# Tuning an antibody against a phage gp6-like head-tail connector protein

Target, phage gp6-like head-tail connector protein (possibly one domain of it): MIQEIKDYLRIDDDADMGLEGIIQRGKKYLSRLTGTTLNFEEEDLPQQLLFDYCRYTINNSLEYFETNFATDILMLQLQEGVKACENESEA

Starting antibody Fv, with residues numbered sequentially along each chain: VH: QVQLVQSGAEVKKPGSSVKVSCKTSGGTFTNYWINWVRQAPGQGPEWMGRVFTEDGYTNYAQKFQGRITITADKSTSTAYMELSSLTSEDTAIYYCARTILIGGIFILAYWGQGTLVTVSS VL: QSVLTQPPSASGTPGQRVTISCSGSSSNIGLGRLNWYQHLPGTAPKLLMSSVNNRPSGVPARFSGSKSGTSASLAISGLRSEDEADYYCASSEGPLSPVVFGGGTKLTVL

The two are predicted to dock like this:
């Protein structure tokens, strides 16, 4: 995970960007938006949104993240909502 | 089945605070929103706020900002709502509710039994 | 956040069809973001309908929902005495936005 994010962001291994903290904040933020446990390791959409969250944070652009990724965020919410609908039916 | 069990009824004096508990059993506590909704006699339900149980992040209705505190304790699977500076206008049944995500919004799918809070002198 | 407006009361006789309306906005009802709750005296509210017209398991088929523009309707066909309750619509403009409730409709079964 962290090395994949460093590669995506083109960060030198020697740079200390506080990336682990940024990753944890990104995971928490995306989890709140969906109210679920997200699979950032195996699922493309959660992973890509996390990578872009990290990129926007490092580039001091985080205030634009929700606006610029509104469509992707909505798609994540819809796919997680289908899972919640199936769980409600079983309960 | 997920069940939300709330603390018992309370009688409070004006100016005091109340803290209501909401314990989750029969399911997962973390990574869910727990909402608080109250209903005063003869009134519709009123959303007060919510907490995300994984990290304690909160949203409060503007009306209650400054006198409401909502928390989550993962070790006991319990959420709490504290309301301070009580007046008679705060006499209501207080409910906790856990959500599911449907259609891009959180739906209040599982409700606690309610806690009557009476504020009188 | 937009107000959800309901009539304060409705009534019908057993076997009739009744409708309860909820008026909102393009950002909530217009996007299909409307839920209905049934509140029987002495019990917790119960989710009755989600996403305008999605009926959860265990809710009788005589309950149905629809919308037109920024207004939604809950319909109860074959009205029964146990349907006497308060009915609330609720919505939000997004997952991190406040939850808004209508003022409620008291349904009386005559």
């Amino acid at each position: 995970m962290i090395q994949e994010i460093k590669d995506y962001l083109r960060i030198d291994d020697d740079a200390d960007m506080g990336l682990e903290g940024i990753i944890q904040r990104g995971k928490k933020y995306l989890s709140r938006l969906t109210g679920t446990t997200l699979n950032f390791e195996e699922e493309d959409l959660p992973q890509q949104l996390l990578f872009d969250y990290c990129r926007y944070t490092i580039n001091n652009s985080l205030e634009y993240f929700e606006t610029n990724f509104a469509t992707d965020i909505l798609m994540l919410q819809l796919q997680e909502g289908v899972k919640a609908c199936e769980n409600e039916s079983e309960a | 089945q997920v069940q939300l069990v709330q603390s018992g009824a309370e009688v409070k004096k004006p100016g005091s605070s109340v803290k209501v508990s909401c314990k989750t059993s029969g399911g997962t506590f973390t990574n869910y929103w727990i909402n608080w909704v109250r209903q005063a006699p003869g009134q519709g339900p009123e959303w007060m706020g919510r907490v995300f149980t994984e990290d304690g992040y909160t949203n409060y209705a503007q009306k209650f900002q400054g006198r409401i505190t909502i928390t989550a304790d993962k070790s006991t699977s319990t959420a709490y709502m504290e309301l301070s500076s009580l007046t008679s206008e705060d006499t209501a049944i207080y409910y906790c509710a856990r959500t599911i995500l449907i259609g891009g919004i959180f739906i209040l799918a599982y409700w606690g039994q309610g806690t009557l809070v009476t504020v009188s002198s | 956040q937009s107000v959800l407006t309901q009539p304060p009361s409705a009534s019908g006789t057993p076997g009739q069809r009744v409708t309860i309306s909820c008026s909102g906005s393009s950002s909530n009802i217009g996007l299909g973001r409307l839920n209905w709750y049934q509140h029987l005296p002495g019990t917790a509210p119960k989710l009755l309908m989600s996403s305008v017209n999605n009926r959860p398991s265990g809710v009788p088929a005589r309950f149905s929902g629809s919308k037109s523009g920024t207004s939604a309707s809950l319909a109860i066909s074959g009205l029964r005495s146990e349907d006497e309750a308060d009915y609330y619509c609720a919505s939000s403009e997004g997952p991190l936005s406040p939850v808004v409730f209508g003022g409620g409709t008291k349904l009386t079964v005559l």

The structures and binding effects described here were all computed; none was measured in an experiment.

## Heavy-chain Y32T

Y32 sat in CDR-H1, the first heavy-chain binding loop. The starting design had no reliable predicted pose, so its contacts could not be read. The variant put threonine in place of tyrosine.

This replacement was computed to be favorable, and T32 was carried into the working design. In the new model, heavy-chain T32 just reached target G35. Threonine is much smaller than tyrosine and still polar, which may suit a spot this close to the target, but without a trustworthy starting pose that remains an inference.

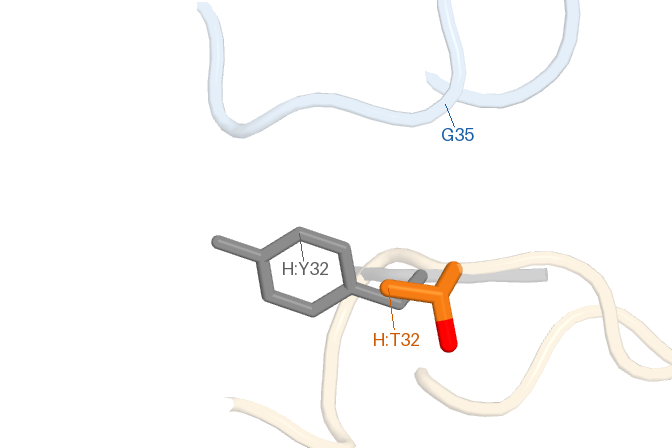
Heavy-chain Y32T near target G35, with the old side chain in gray, the new one in orange and the target residue in blue. Each close-up shows one of several predicted models, with close polar atoms joined by dashes; the discussion ignores those that don't recur across predictions.

## Heavy-chain L101I

L101, in CDR-H3, lay against target T34 and Q77. The variant replaced leucine with isoleucine, a side chain of the same size and oiliness but a different shape.

The calculation strongly favored it, and I101 joined the working design. Residue 101 kept the same two target neighbors, so its own contacts do not explain the gain. The changes came elsewhere: heavy-chain V2 and R98 now rested against target E88, and R98 also formed a salt bridge with it, while heavy-chain F106 lost its contacts with target L33 and T34. The new pairing of opposite charges probably contributed.

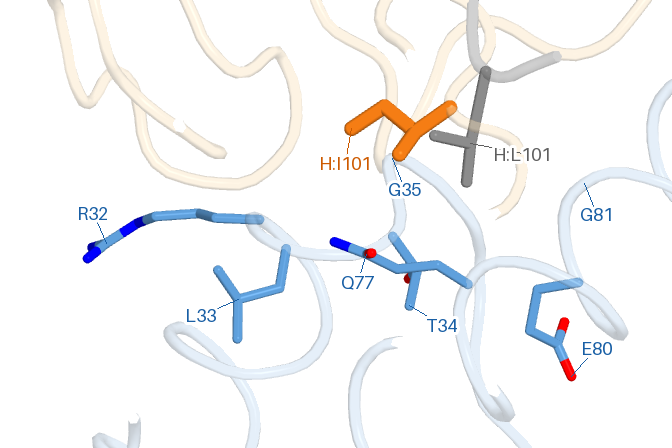
Heavy-chain L101I with target R32, L33, T34, G35, Q77, E80 and G81.

## Heavy-chain E54Q

E54, in CDR-H2, made no lasting contact with the target in the working design. The variant exchanged it for glutamine, which is nearly the same size but carries no charge.

The replacement was strongly disfavored by the calculation, and E54 stayed. Q54 did not settle against the target either, and heavy-chain I102 even gained a contact with target L78. The contacts therefore do not account for the result; loss of the negative charge is one possible factor.

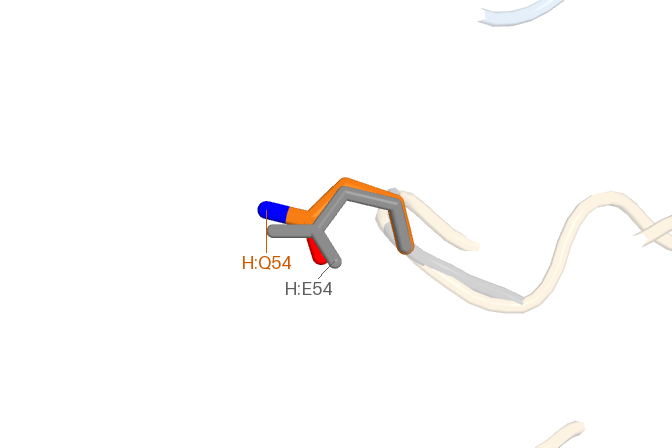
Heavy-chain E54Q, with no target residue close enough to be drawn.

## Heavy-chain I100L

I100, in CDR-H3, nestled against target C85. Leucine took its place in this variant.

The predicted effect was close to neutral, so the working design kept I100. L100 touched C85 just as isoleucine had. Nearby, heavy-chain Y110 gained a hydrogen bond to target E88, while R98 no longer lay against that residue. The two side chains are alike in size and oiliness, which probably explains the small effect.

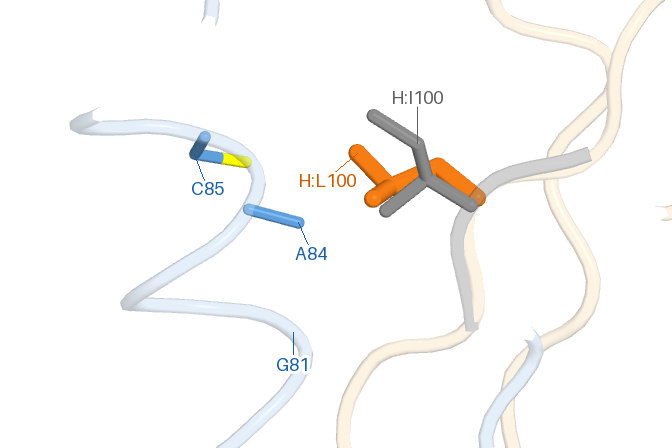
Heavy-chain I100L with target G81, A84 and C85.

## Heavy-chain F52Q

F52, in CDR-H2, lay against target S31 and R32. The variant replaced this aromatic ring with glutamine, which is polar and not aromatic.

This was computed to be highly unfavorable, and F52 was retained. The variant no longer had a dependable predicted pose, so no contacts can be assigned to Q52. Glutamine cannot supply the broad nonpolar surface of phenylalanine, which is the likeliest reason for the loss.

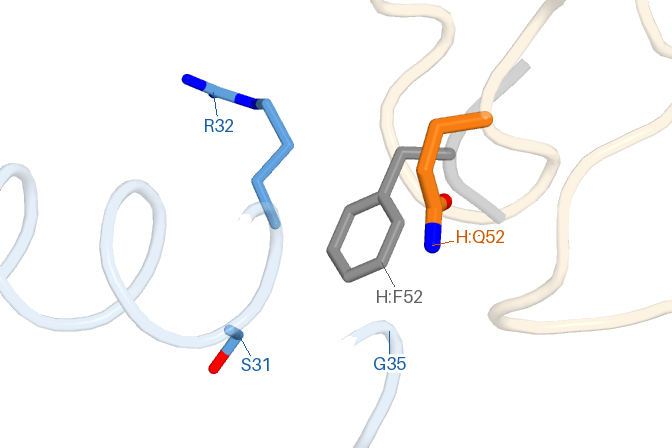
Heavy-chain F52Q with target S31, R32 and G35.

## Heavy-chain T30E

T30, in CDR-H1, made only slight contact with target T37. The variant introduced glutamate, which is longer and negatively charged.

The calculation saw almost no difference, and T30 remained in the working design. E30 touched T37 as lightly as threonine had, although heavy-chain I102 picked up a contact with target L78. A side chain so little engaged with the target probably has little influence, whichever of the two it is.

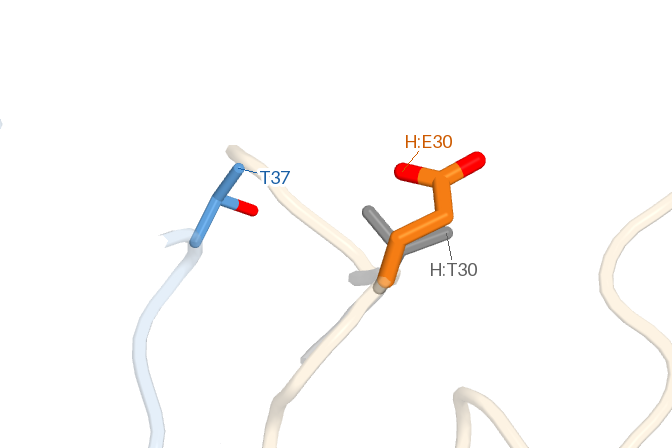
Heavy-chain T30E with target T37.

## Heavy-chain T32S, I100F and Y110L

This variant made three replacements. T32 lightly touched target G35, I100 lay against target C85, and Y110, in CDR-H3, rested against target E88.

Together they were predicted to be roughly neutral, and none was carried forward. S32 kept the light contact with G35. F100 reached both A84 and C85 on the target, whereas L110 lost the contact with E88. The larger nonpolar ring at position 100 may have offset that loss, but the combination cannot show what each replacement did.

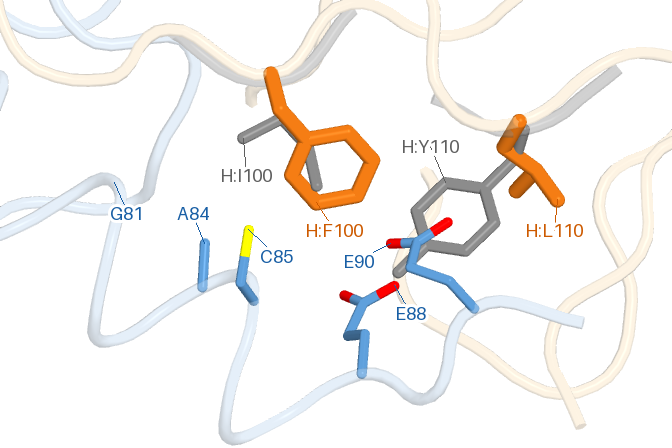
Heavy-chain I100F and Y110L with target G81, A84, C85, E88 and E90.

## Heavy-chain I102L

I102, in CDR-H3, sat against target G81. The variant replaced isoleucine with leucine.

Its computed effect was negligible, and the working design kept I102 at this point. L102 held on to G81 and added contacts with target L78 and V82. Leucine suits these nonpolar neighbors, yet the extra contacts brought no clear predicted gain by themselves.

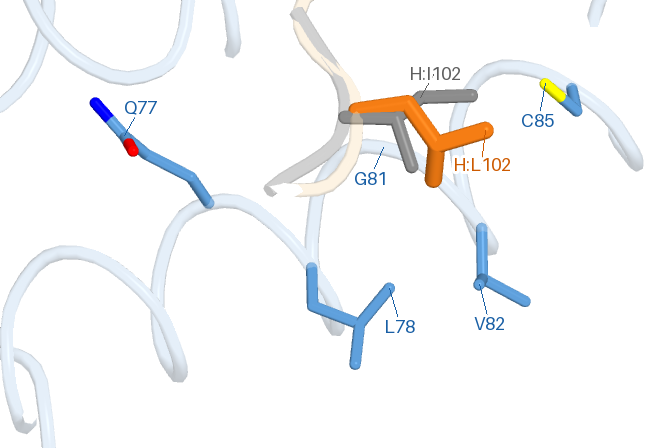
Heavy-chain I102L with target Q77, L78, G81, V82 and C85.

## Heavy-chain G27N, D55L and G103N

Three heavy-chain loops changed here. G27, in CDR-H1, made slight contact with target E88. D55, in CDR-H2, lay against target K28 and formed a salt bridge with target R32. G103, in CDR-H3, lightly touched target L74, Q77 and L78.

The set was computed to be highly unfavorable, and all three original residues stayed. The variant had no trustworthy pose, so its new contacts are unknown. Replacing D55 with leucine removed the negative charge that had paired with R32, a plausible cause, though the other two replacements may have contributed.

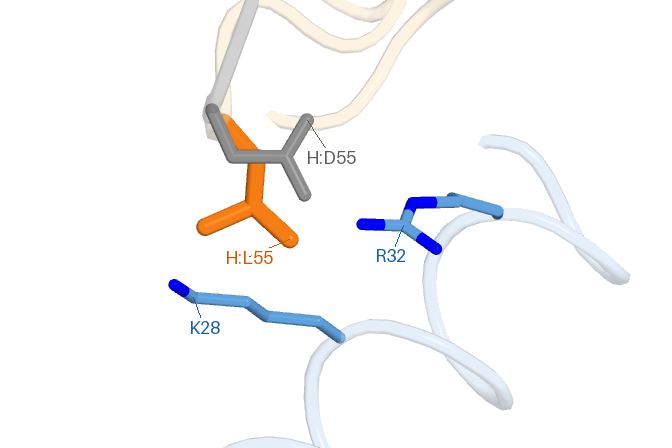
Heavy-chain D55L, laid onto the earlier design's pose, with target K28 and R32.

## Heavy-chain I101V and G103R with light-chain P95Y

Heavy-chain I101 rested against target T34 and Q77, and heavy-chain G103 lightly touched target L74, Q77 and L78. Light-chain P95, in CDR-L3, lay against target L33. The variant replaced all three.

The calculation strongly disfavored the combination, and the working design was unchanged. Heavy-chain V101 kept T34 but lost Q77, R103 lay against L78, and light-chain Y95 touched R32 as well as L33. Elsewhere, heavy-chain R98 no longer rested against target E88, and I100 lost C85. Valine's smaller side chain could explain the lost Q77 contact, but the overall result cannot be assigned to one replacement.

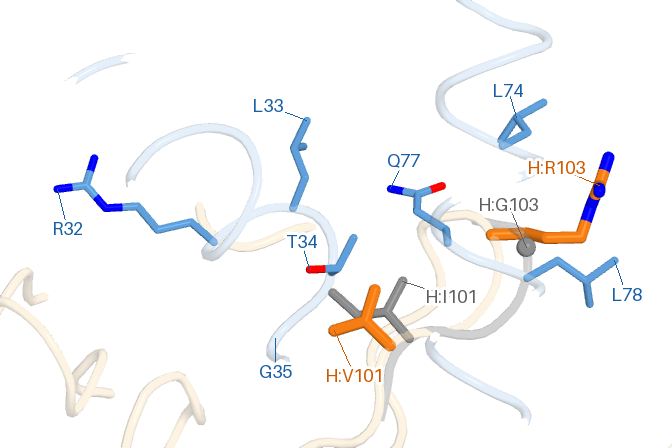
Heavy-chain I101V and G103R with target R32, L33, T34, G35, L74, Q77 and L78.

## Heavy-chain F29S and I102L with light-chain N53I

Heavy-chain F29, in CDR-H1, and light-chain N53, in CDR-L2, had no lasting target contact. Heavy-chain I102 sat against target G81. This variant replaced all three.

The set was computed to be favorable, and all three replacements entered the working design. S29 and light-chain I53 still made no lasting target contact, while L102 again touched L78, G81 and V82. New backbone-to-backbone hydrogen bonds linked heavy-chain Q1, V2 and T28 to target E90, E88 and N87, respectively. In exchange, heavy-chain N31 lost its contacts with target T36 and T37. The added hydrogen bonds may explain the gain. Since I102L alone had been nearly neutral, it does not readily account for the improvement, but F29S and N53I were not separated.

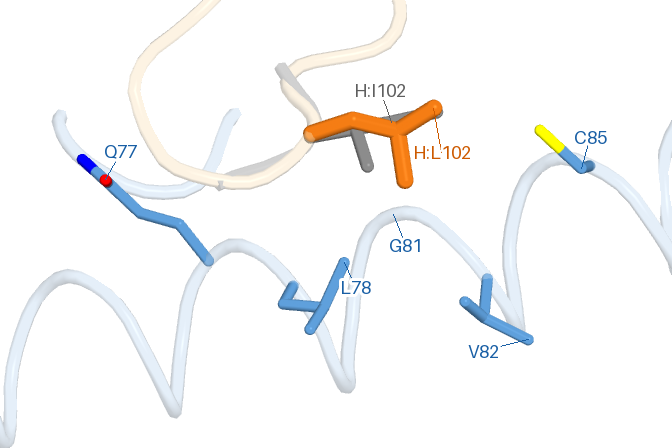
Heavy-chain I102L with target Q77, L78, G81, V82 and C85.

## Heavy-chain D55N

In the updated working design, D55 formed a salt bridge with target R32. Asparagine, similar in size but uncharged, replaced it.

This single replacement was strongly disfavored by the calculation, so D55 stayed. The predicted pose was no longer reliable, and N55 cannot be given contacts. Because size hardly changed, the missing negative charge opposite R32 is the likely reason.

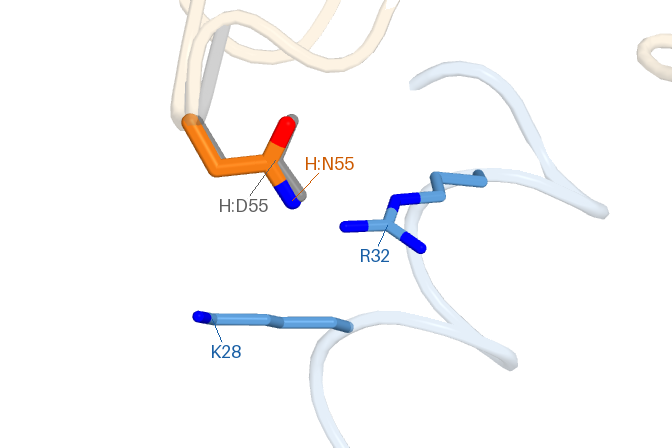
Heavy-chain D55N, laid onto the earlier design's pose, with target K28 and R32.

## Heavy-chain T32H, W33V and G103L

T32 now formed a side-chain hydrogen bond to the backbone of target G35. Its neighbor W33 did the same with the backbone of target R32 and also lay against that residue. G103 still made light contact with target L74, Q77 and L78. All three were replaced.

The variant was computed to be highly unfavorable, and the working design kept its residues. With no dependable pose, the new contacts could not be read. Valine has neither tryptophan's aromatic surface nor a side chain able to hydrogen-bond, so W33V may have mattered, but the three effects remain entangled.

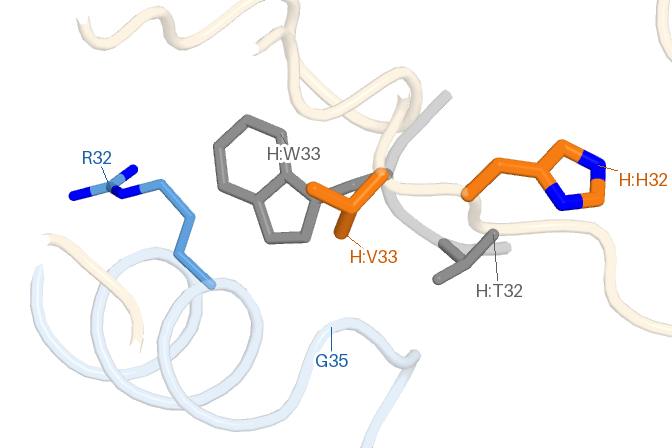
Heavy-chain W33V and T32H with target R32 and G35.

## Heavy-chain F52L, G103I and Y110G

F52 now lay against target S31, R32, G35 and T36. G103 lightly touched L74, Q77 and L78, and Y110 rested against E88, all on the target. The variant replaced all three heavy-chain residues.

The calculation disfavored this set by a wide margin, and nothing was carried forward. Again the pose was too uncertain to assign contacts. Leucine is nonpolar but lacks phenylalanine's aromatic ring, and glycine removes tyrosine's side chain altogether. Either loss could have contributed.

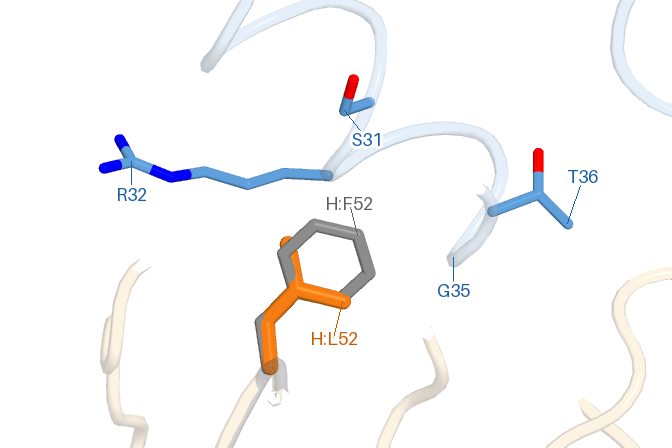
Heavy-chain F52L with target S31, R32, G35 and T36.

## Heavy-chain T99S

T99, in CDR-H3, had no lasting contact with the target. Serine, its slightly smaller polar relative, replaced it.

The replacement was computed to be unfavorable, and T99 stayed. S99 made no lasting contact either. Other heavy-chain contacts disappeared: the backbone hydrogen bond between Q1 and target E90, the one from T32 to the backbone of target G35, and the contact of E54 with target T37. The effect therefore seems indirect, and the contacts do not show how it arose.

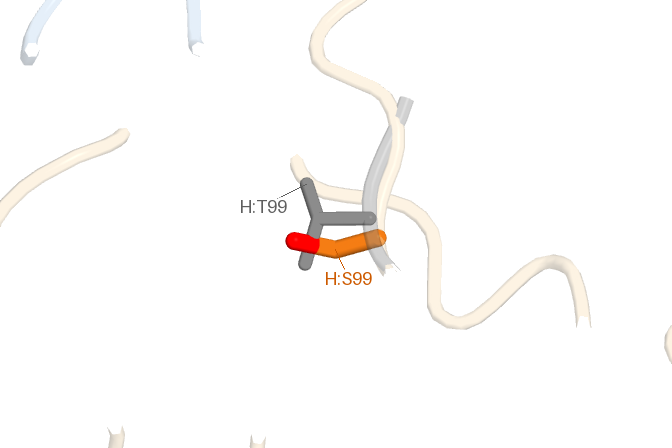
Heavy-chain T99S, with no target residue close enough to be drawn.

## Heavy-chain T32R, I100L and G103H

T32 hydrogen-bonded to the backbone of target G35, I100 lay against target G81, A84 and C85, and G103 lightly touched target L74, Q77 and L78. The variant changed all three.

It was computed to be highly unfavorable, and the working design stood. R32 gained a hydrogen bond to target T36 and a salt bridge with target E88, while H103 settled against L74. However, L100 made only slight contact with A84, C85 and E88, and the backbone hydrogen bonds from heavy-chain Q1, V2 and T28 were lost. Arginine's bulk may have cost more than its charge gained, though the combination leaves this unproven.

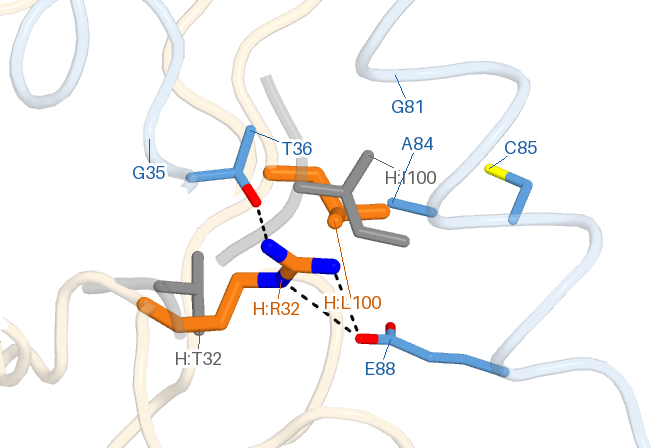
Heavy-chain I100L and T32R with target G35, T36, G81, A84, C85 and E88.

## The final design

The best design overall was the one carrying heavy-chain F29S, Y32T, L101I and I102L with light-chain N53I. It was predicted to bind far better than the start, with a confidently modelled interface.

Final antibody Fv: VH: QVQLVQSGAEVKKPGSSVKVSCKTSGGTSTNTWINWVRQAPGQGPEWMGRVFTEDGYTNYAQKFQGRITITADKSTSTAYMELSSLTSEDTAIYYCARTIILGGIFILAYWGQGTLVTVSS VL: QSVLTQPPSASGTPGQRVTISCSGSSSNIGLGRLNWYQHLPGTAPKLLMSSVINRPSGVPARFSGSKSGTSASLAISGLRSEDEADYYCASSEGPLSPVVFGGGTKLTVL

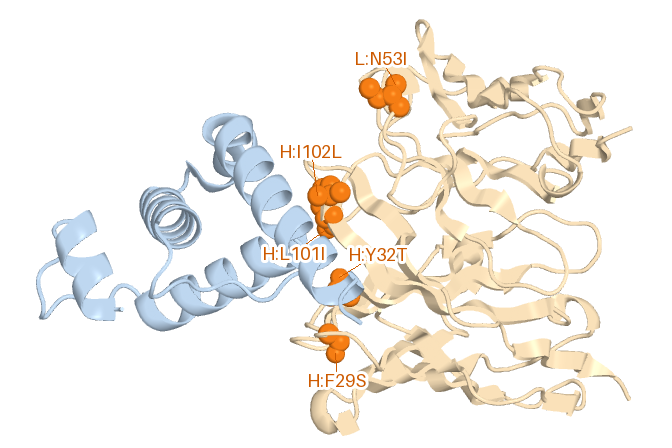
The whole final complex, with the target in pale blue, the binder in pale orange and the side chains that differ from the start as orange spheres.

## What this target wants from a binder

The predictions most clearly favor a negative charge at heavy-chain D55, facing target R32: the uncharged D55N failed on its own. They also favor an aromatic residue at heavy-chain F52, against target S31, R32, G35 and T36. Glutamine alone was strongly disfavored there, and leucine fared badly in a combination. Heavy-chain W33 appears to suit R32 too, but was tested only alongside other changes.

In CDR-H3, nonpolar side chains at heavy-chain positions 100, 101 and 102 fit the surface around target T34, Q77, L78, G81, V82, A84 and C85. Isoleucine was preferred to leucine at 101, while either was tolerated at 100 and 102 when tested alone. Heavy-chain R98 offers a positive charge to target E88.

Small, polar threonine is favored over tyrosine at heavy-chain position 32; larger histidine and arginine appeared only in disfavored combinations. It seems prudent to keep heavy-chain E54 and T99, even though contacts do not explain their sensitivity. Every replacement of heavy-chain G103 came in a strongly disfavored group, so caution is reasonable there, but its own effect was never isolated.